Fitting a nanobody to a bacterial DUF2267 protein

The surface this nanobody covers is made of helices and neighbouring loops on its target, a bacterial DUF2267 domain-containing protein. It mixes greasy side chains, charged groups and exposed glycine backbone. Every structure and binding verdict here comes from computation, with no experiment behind it.

Target sequence: MKYDQFIKEVQMKIGFGSKDAALIATKATLETLGERLFNGEEKDVAAQLPRELGQYLNKVADRRTFGLDEFVQRVAFREGTDPNVARSHAKGVIGVLHKAVSDGEWDDILSQLPPDMKQFFA

Starting nanobody: EVQLVESGGGVVQPGGSLRLSCVASRITVSTNFMAWYRQTPGNQRDWLATITPVGITFYADSVKGRFTVSRDNAKNTVYLQMNSLRPEDTALYYCRDESRNYWGQGTLVTVSS

Numbering runs sequentially along each chain, rather than by an antibody scheme. The binder meets two stretches of the target, Gly15 to Ala25 and Phe77 to His89, using its three variable loops (CDR1, CDR2 and CDR3) and two framework residues, Tyr37 and Trp47. All mutations are in the binder. Each mutant is built on the running best and compared with it.

Problem. In CDR1, Thr31 rests on the target's Thr81, while Thr52 in CDR2 grazes the target's Ile24. Would the T31I, T52I mutant lose grip?

Solution. No, its predicted grip tightens, and it becomes the running best. Ile31 reaches both Thr81 and Asp82 on the target, and Ile52 settles against Ile24. Extra nonpolar contact may explain the gain, though neither mutation can be credited alone.

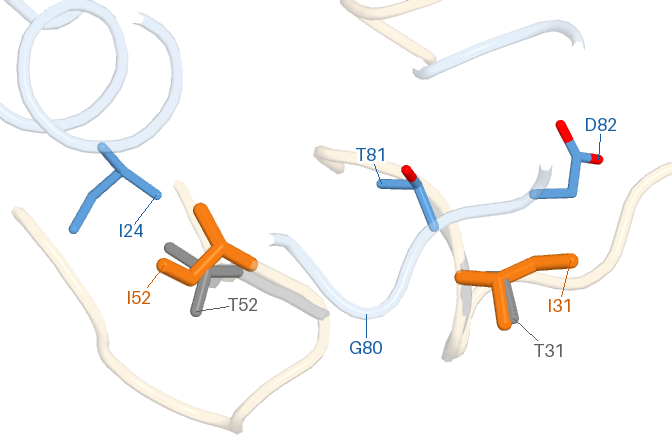
T31I and T52I with target Ile24, Thr81 and Asp82; old side chains are gray, new ones orange and target residues blue. Each close-up shows one of several predicted models, with close polar atoms joined by dashes; some don't hold up in repeat predictions, and the text doesn't count them.

Problem. Ile31 touches target Thr81 and Asp82. Glu98 in CDR3 lies against target Phe16 and hydrogen-bonds to the Gly17 backbone. Is I31N, E98T stronger, weaker or unchanged?

Solution. Much weaker, by prediction, with no reliable bound arrangement. Threonine may be too short to reach Gly17, but Asn31 could also contribute.

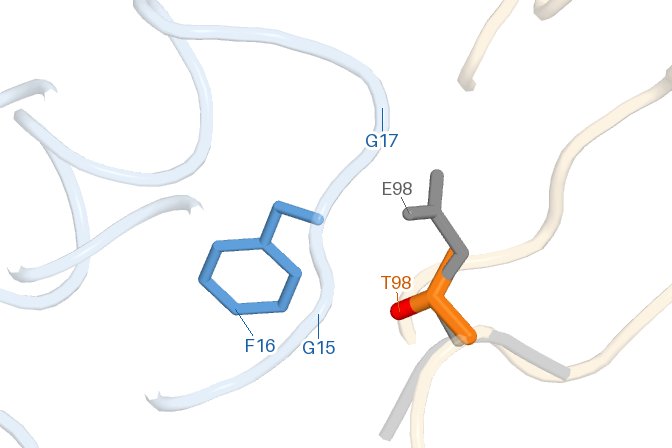
E98T on the earlier design's pose, with target Gly15, Phe16 and Gly17.

Problem. Phe33 in CDR1 nestles among target Phe16, Ala21, Thr81 and His89, while Ile31 meets Thr81 and Asp82. What happens to binding with I31Y, F33E?

Solution. It likely falls sharply, and the binder's placement becomes uncertain. Burying a charge where a ring sat is probably costly, though Tyr31 may share the blame.

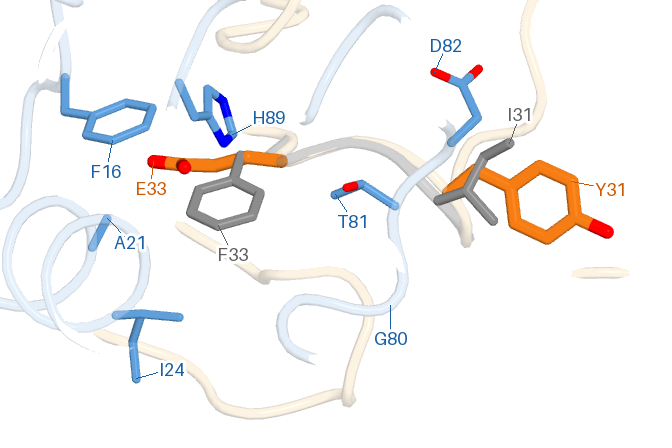
F33E and I31Y on the earlier pose, with target Phe16, Ala21, Thr81 and His89.

Problem. Pro53 in CDR2 covers target Gly80. Ser99 in CDR3 touches target Val85 and hydrogen-bonds to His89. Would P53A, S99W lose grip?

Solution. Yes, its modelled grip loosens greatly, leaving no dependable complex. Tryptophan may crowd a space suited to serine, or losing proline may slacken CDR2.

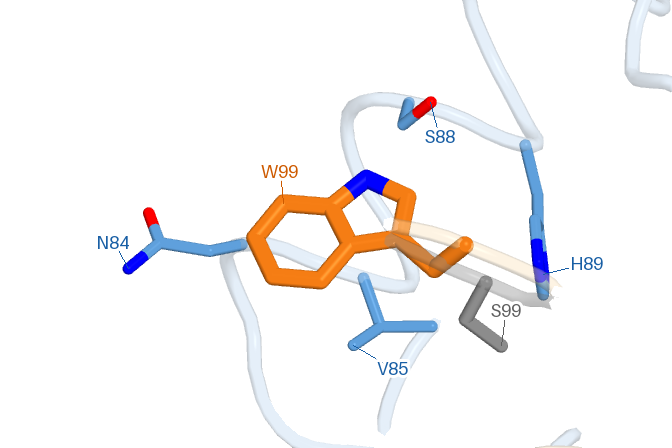
S99W with target Asn84, Val85 and His89.

Problem. Phe33 fills the site by target Phe16 and His89, and Arg96 in CDR3 hydrogen-bonds to the target's Gly15 backbone. Sort F33L, R96Y: stronger, weaker or no change?

Solution. A far weaker predicted binder, without a settled position. Leucine lacks a flat ring and tyrosine lacks arginine's flexible reach, so either could be responsible.

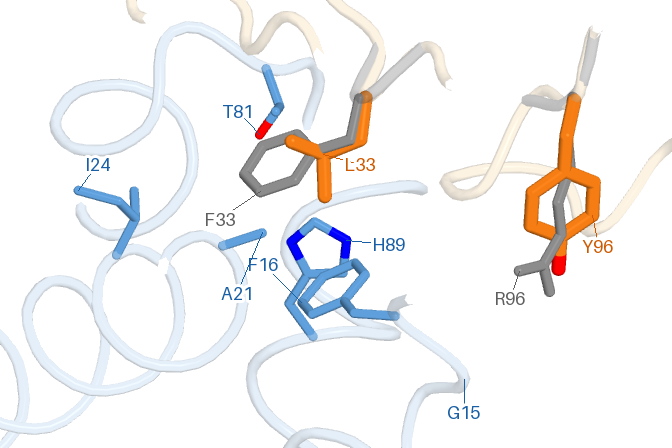
F33L and R96Y on the earlier pose, with target Gly15, Phe16 and His89.

Problem. Asn32 in CDR1 brushes target Val85, and Phe58 in CDR2 lies across target Asp20 and Ile24. What happens to binding with N32L, F58Y?

Solution. It likely goes down. Leu32 still only brushes Val85, while Tyr58 keeps Asp20 but loses Ile24. That missing hydrophobic contact is a plausible cause, although the mutations are not separated.

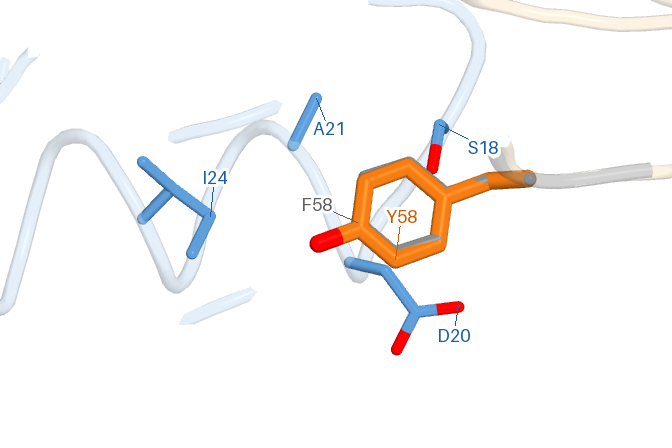
F58Y with target Asp20, Ala21 and Ile24.

Problem. Ile31 sits on target Thr81 and Asp82, and Phe33 among Phe16, Ala21, Thr81 and His89. Would I31S, F33I lose grip?

Solution. Yes, a large loss is predicted, with no trustworthy placement. Both side chains shrink, and branched isoleucine may fill the ring's space poorly.

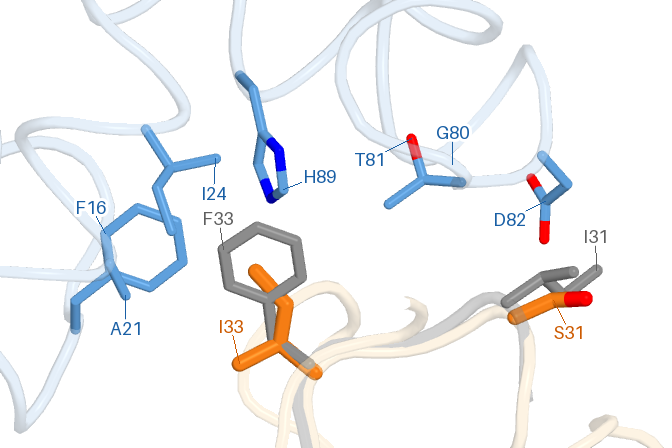
F33I and I31S with target Phe16, Thr81, Asp82 and His89.

Problem. Phe33 contacts target Phe16, Ala21, Thr81 and His89, and Arg96 bonds to the backbone of target Gly15. Is F33Y, R96D stronger, weaker or unchanged?

Solution. Much weaker in the prediction. Tyr33 keeps the ring contacts and adds a hydrogen bond to target Glu79, but Asp96 finds no lasting partner. Binder Pro53 gains target Thr81, while binder Ser99 loses Val85. Aspartate is short and cannot donate a hydrogen bond as arginine does, which may explain the drop.

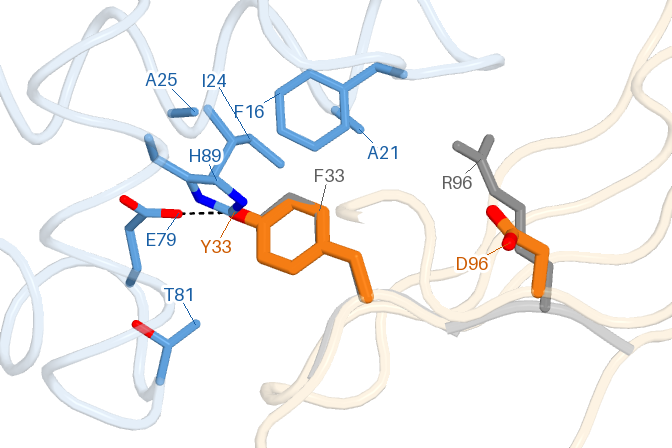
F33Y and R96D with target Phe16, Glu79 and His89.

Problem. F33Y now comes alone, altering the ring that meets target Phe16, Ala21, Thr81 and His89. What happens to binding?

Solution. It likely goes up, and Tyr33 joins the running best. The ring stays against Phe16, Ala21 and His89, and its hydroxyl bonds to target Glu79, probably supplying the gain. Binder Ile31 trades its Asp82 contact for a backbone hydrogen bond to target Thr81. The comparison also pins the previous mutant's loss on R96D.

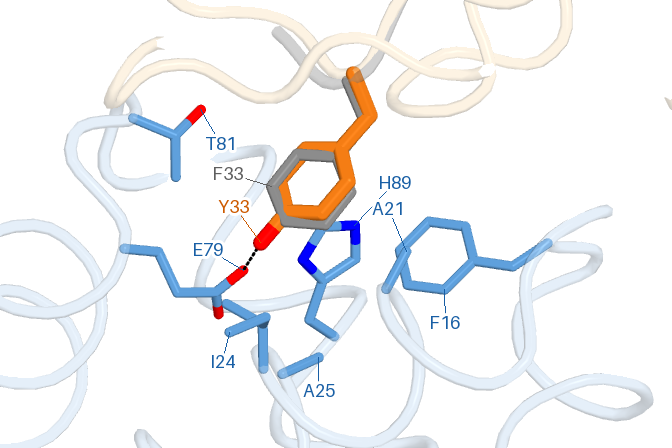
F33Y with target Phe16, Ala21, Glu79 and His89.

Problem. Tyr33 touches target Phe16, Ala21 and His89 and bonds to Glu79, while Pro53 covers target Gly80. Would Y33D, P53S lose grip?

Solution. Yes, its computed grip is far looser, and no convincing complex forms. Aspartate removes the ring and may repel Glu79. The share due to Ser53 is unknown.

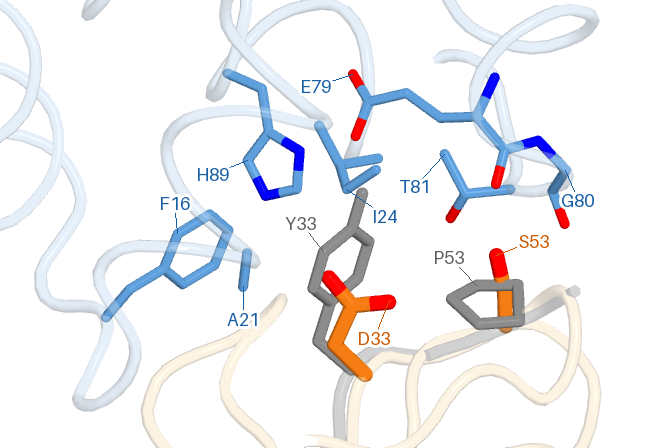
Y33D and P53S on the earlier pose, with target Phe16, Glu79 and Gly80.

Problem. Tyr33 and Glu98 both lean on target Phe16, and they hydrogen-bond to target Glu79 and Gly17 respectively. Sort Y33N, E98D: stronger, weaker or no change?

Solution. Far weaker, as modelled, with the binder's position unresolved. Both replacements remain polar but are shorter, so they may fall short of their partners.

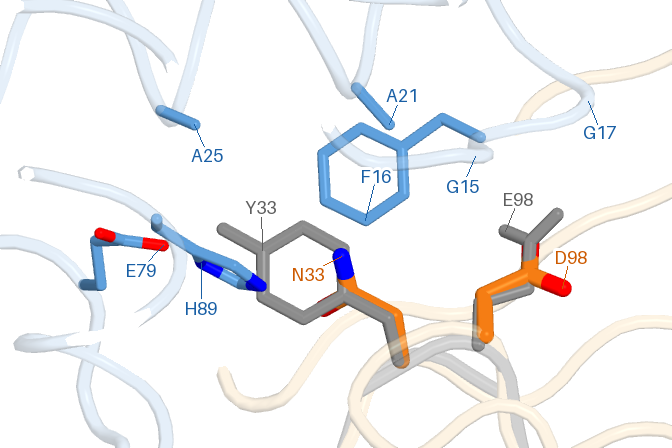
Y33N and E98D on the earlier pose, with target Phe16, Gly17 and Glu79.

Problem. Ile52 presses against target Ile24. What happens to binding when I52T restores the original residue?

Solution. It likely stays about level, and the running best keeps Ile52. Thr52 only skims Ile24, so close packing here seems to add little. This hints that T31I mattered more in the first mutant, though position 33 has since changed.

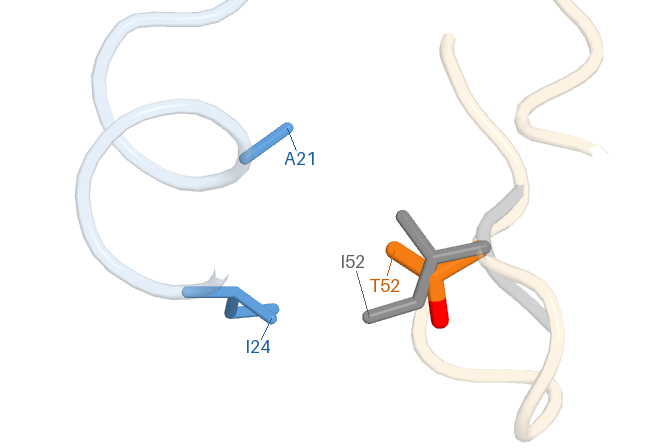
I52T with target Ala21 and Ile24.

Problem. The backbone of Ile31 bonds to target Thr81, and Val54 in CDR2 hardly reaches target Glu79. Would I31E, V54T lose grip?

Solution. Yes, its predicted grip loosens markedly. Thr54 remains at the fringe, but Glu31 brings a negative charge close to target Asp82. Repulsion between them is the likelier cause.

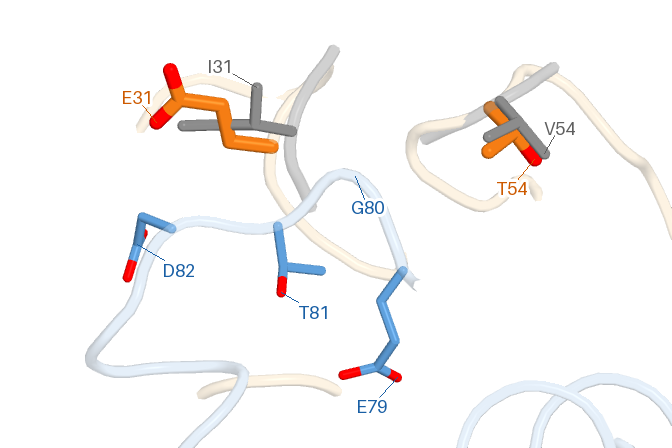
I31E and V54T with target Glu79, Thr81 and Asp82.

Problem. I52L swaps the isoleucine against target Ile24 for its isomer. Is the mutant stronger, weaker or unchanged?

Solution. Weaker, by prediction. Leu52 still meets Ile24, so the contacts do not explain the loss. Isoleucine and threonine both branch next to the backbone, and that shape may suit this position better.

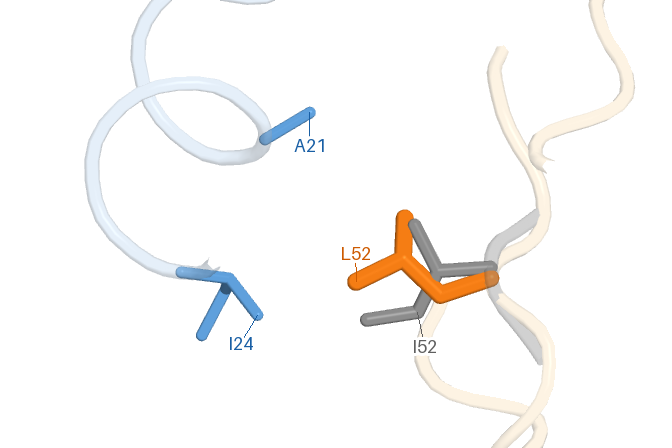
I52L with target Ala21 and Ile24.

Problem. Glu98 lies along target Phe16 and bonds to the Gly17 backbone. What happens to binding with E98F?

Solution. It likely drops steeply, and no reliable placement remains. Phenylalanine cannot make that hydrogen bond and adds bulk. With only one mutation, this is direct evidence that position 98 matters.

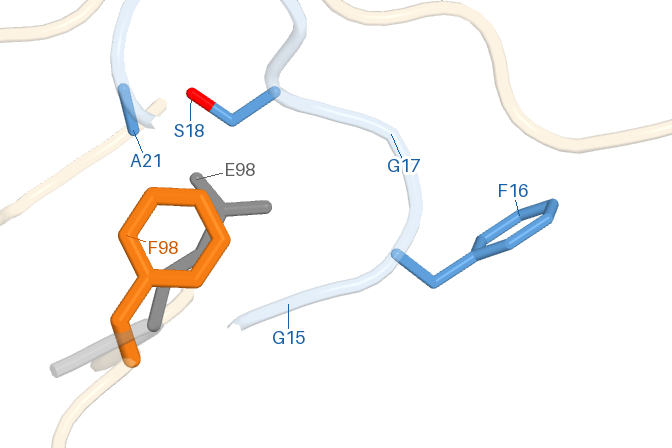
E98F with target Phe16, Gly17 and Ser18.

Problem. Val54 grazes target Glu79. Arg100 in CDR3 forms a salt bridge with target Asp82 and touches Val85. Would V54K, R100Y lose grip?

Solution. No, its modelled grip tightens, and both mutations enter the running best. Lys54 hydrogen-bonds to the backbone of target Arg78. Tyr100 keeps the Val85 contact and replaces the salt bridge with a hydrogen bond to Asp82. Either mutation could drive the gain, but the salt bridge appears dispensable here.

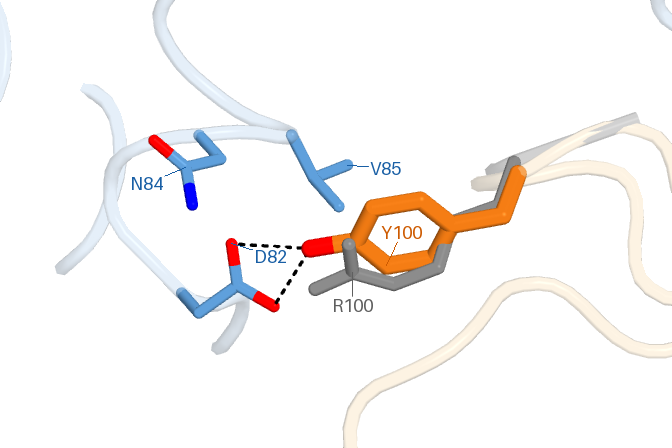
R100Y with target Asp82, Asn84 and Val85.

Problem. Phe58 spans target Asp20 and Ile24, while Tyr100 engages target Asp82 and Val85. Sort F58V, Y100G: stronger, weaker or no change?

Solution. A much weaker predicted binder, with no clear position on the target. Removing two rings probably strips packing from both stretches of the site.

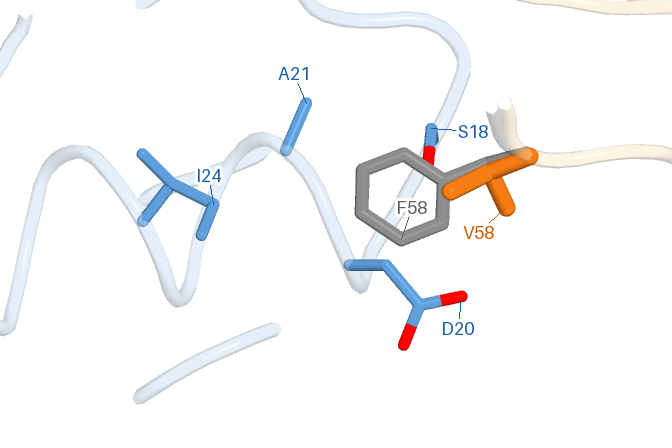
F58V on the earlier pose, with target Asp20, Ala21 and Ile24.

Problem. Tyr33 contacts target Phe16, Ala21, Thr81 and His89 and bonds to Glu79. Glu98 holds target Phe16 and Gly17. What happens to binding with Y33M, E98F?

Solution. It likely falls a long way, without a credible complex. E98F alone has a similar effect, so this says little about methionine.

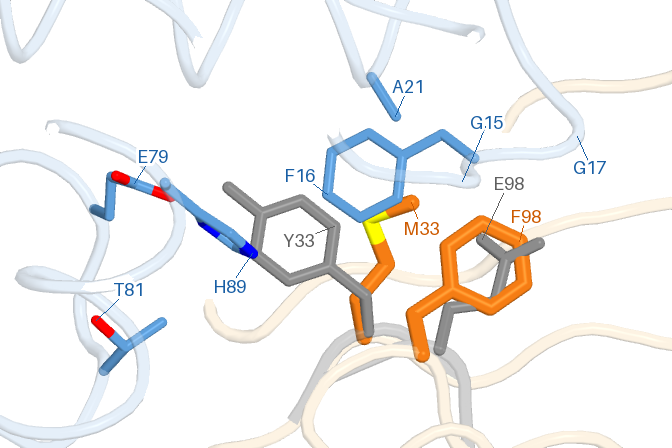
Y33M and E98F on the earlier pose, with target Phe16, Gly17 and Glu79.

Problem. Y33Q replaces the tyrosine that sits among target Phe16, Ala21, Thr81 and His89 and bonds to Glu79. Would the mutant lose grip?

Solution. Yes, a severe loss is predicted, and the placement is uncertain. Glutamine can form hydrogen bonds but has no aromatic face, suggesting that the ring itself is needed.

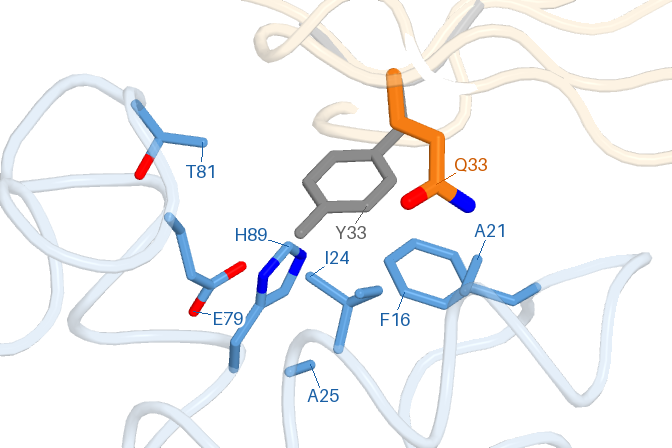
Y33Q on the earlier pose, with target Phe16, Glu79 and His89.

The overall best carries T31I, F33Y, T52I, V54K and R100Y. It is predicted to bind far better than the starting nanobody, with a confidently modelled interface.

Final nanobody: EVQLVESGGGVVQPGGSLRLSCVASRITVSINYMAWYRQTPGNQRDWLATIIPKGITFYADSVKGRFTVSRDNAKNTVYLQMNSLRPEDTALYYCRDESYNYWGQGTLVTVSS

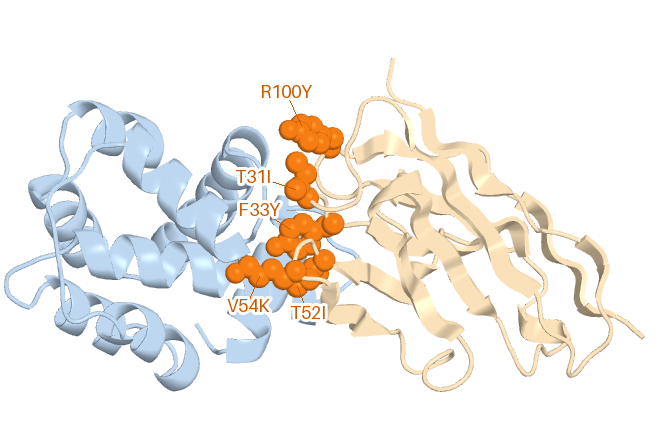
The final complex, with the target pale blue, the binder pale orange and the side chains that differ from the start as orange spheres.

The predictions favor an aromatic ring at binder position 33, ideally tyrosine, which packs among the target's Phe16, Ala21, Thr81 and His89 and bonds to Glu79. They also favor long polar side chains facing the target's glycine loop: Arg96 for the Gly15 backbone and Glu98 for Gly17. Framework Tyr37 and Trp47 meet the same loop, though neither is varied.

Around this core, binder position 52 takes isoleucine or threonine near target Ile24. Support for the rest comes from paired mutations and is less certain: Ile31 near target Thr81, Pro53 on Gly80, Lys54 reaching the Arg78 backbone, Phe58 across Asp20 and Ile24, a small Ser99 by Val85, and Tyr100 against Asp82 and Val85.

The predictions argue against losing the ring at binder position 33, and against leucine at 52, aspartate at 96 or phenylalanine at 98. More tentatively, they disfavor placing a negative charge beside the target's Glu79 or Asp82.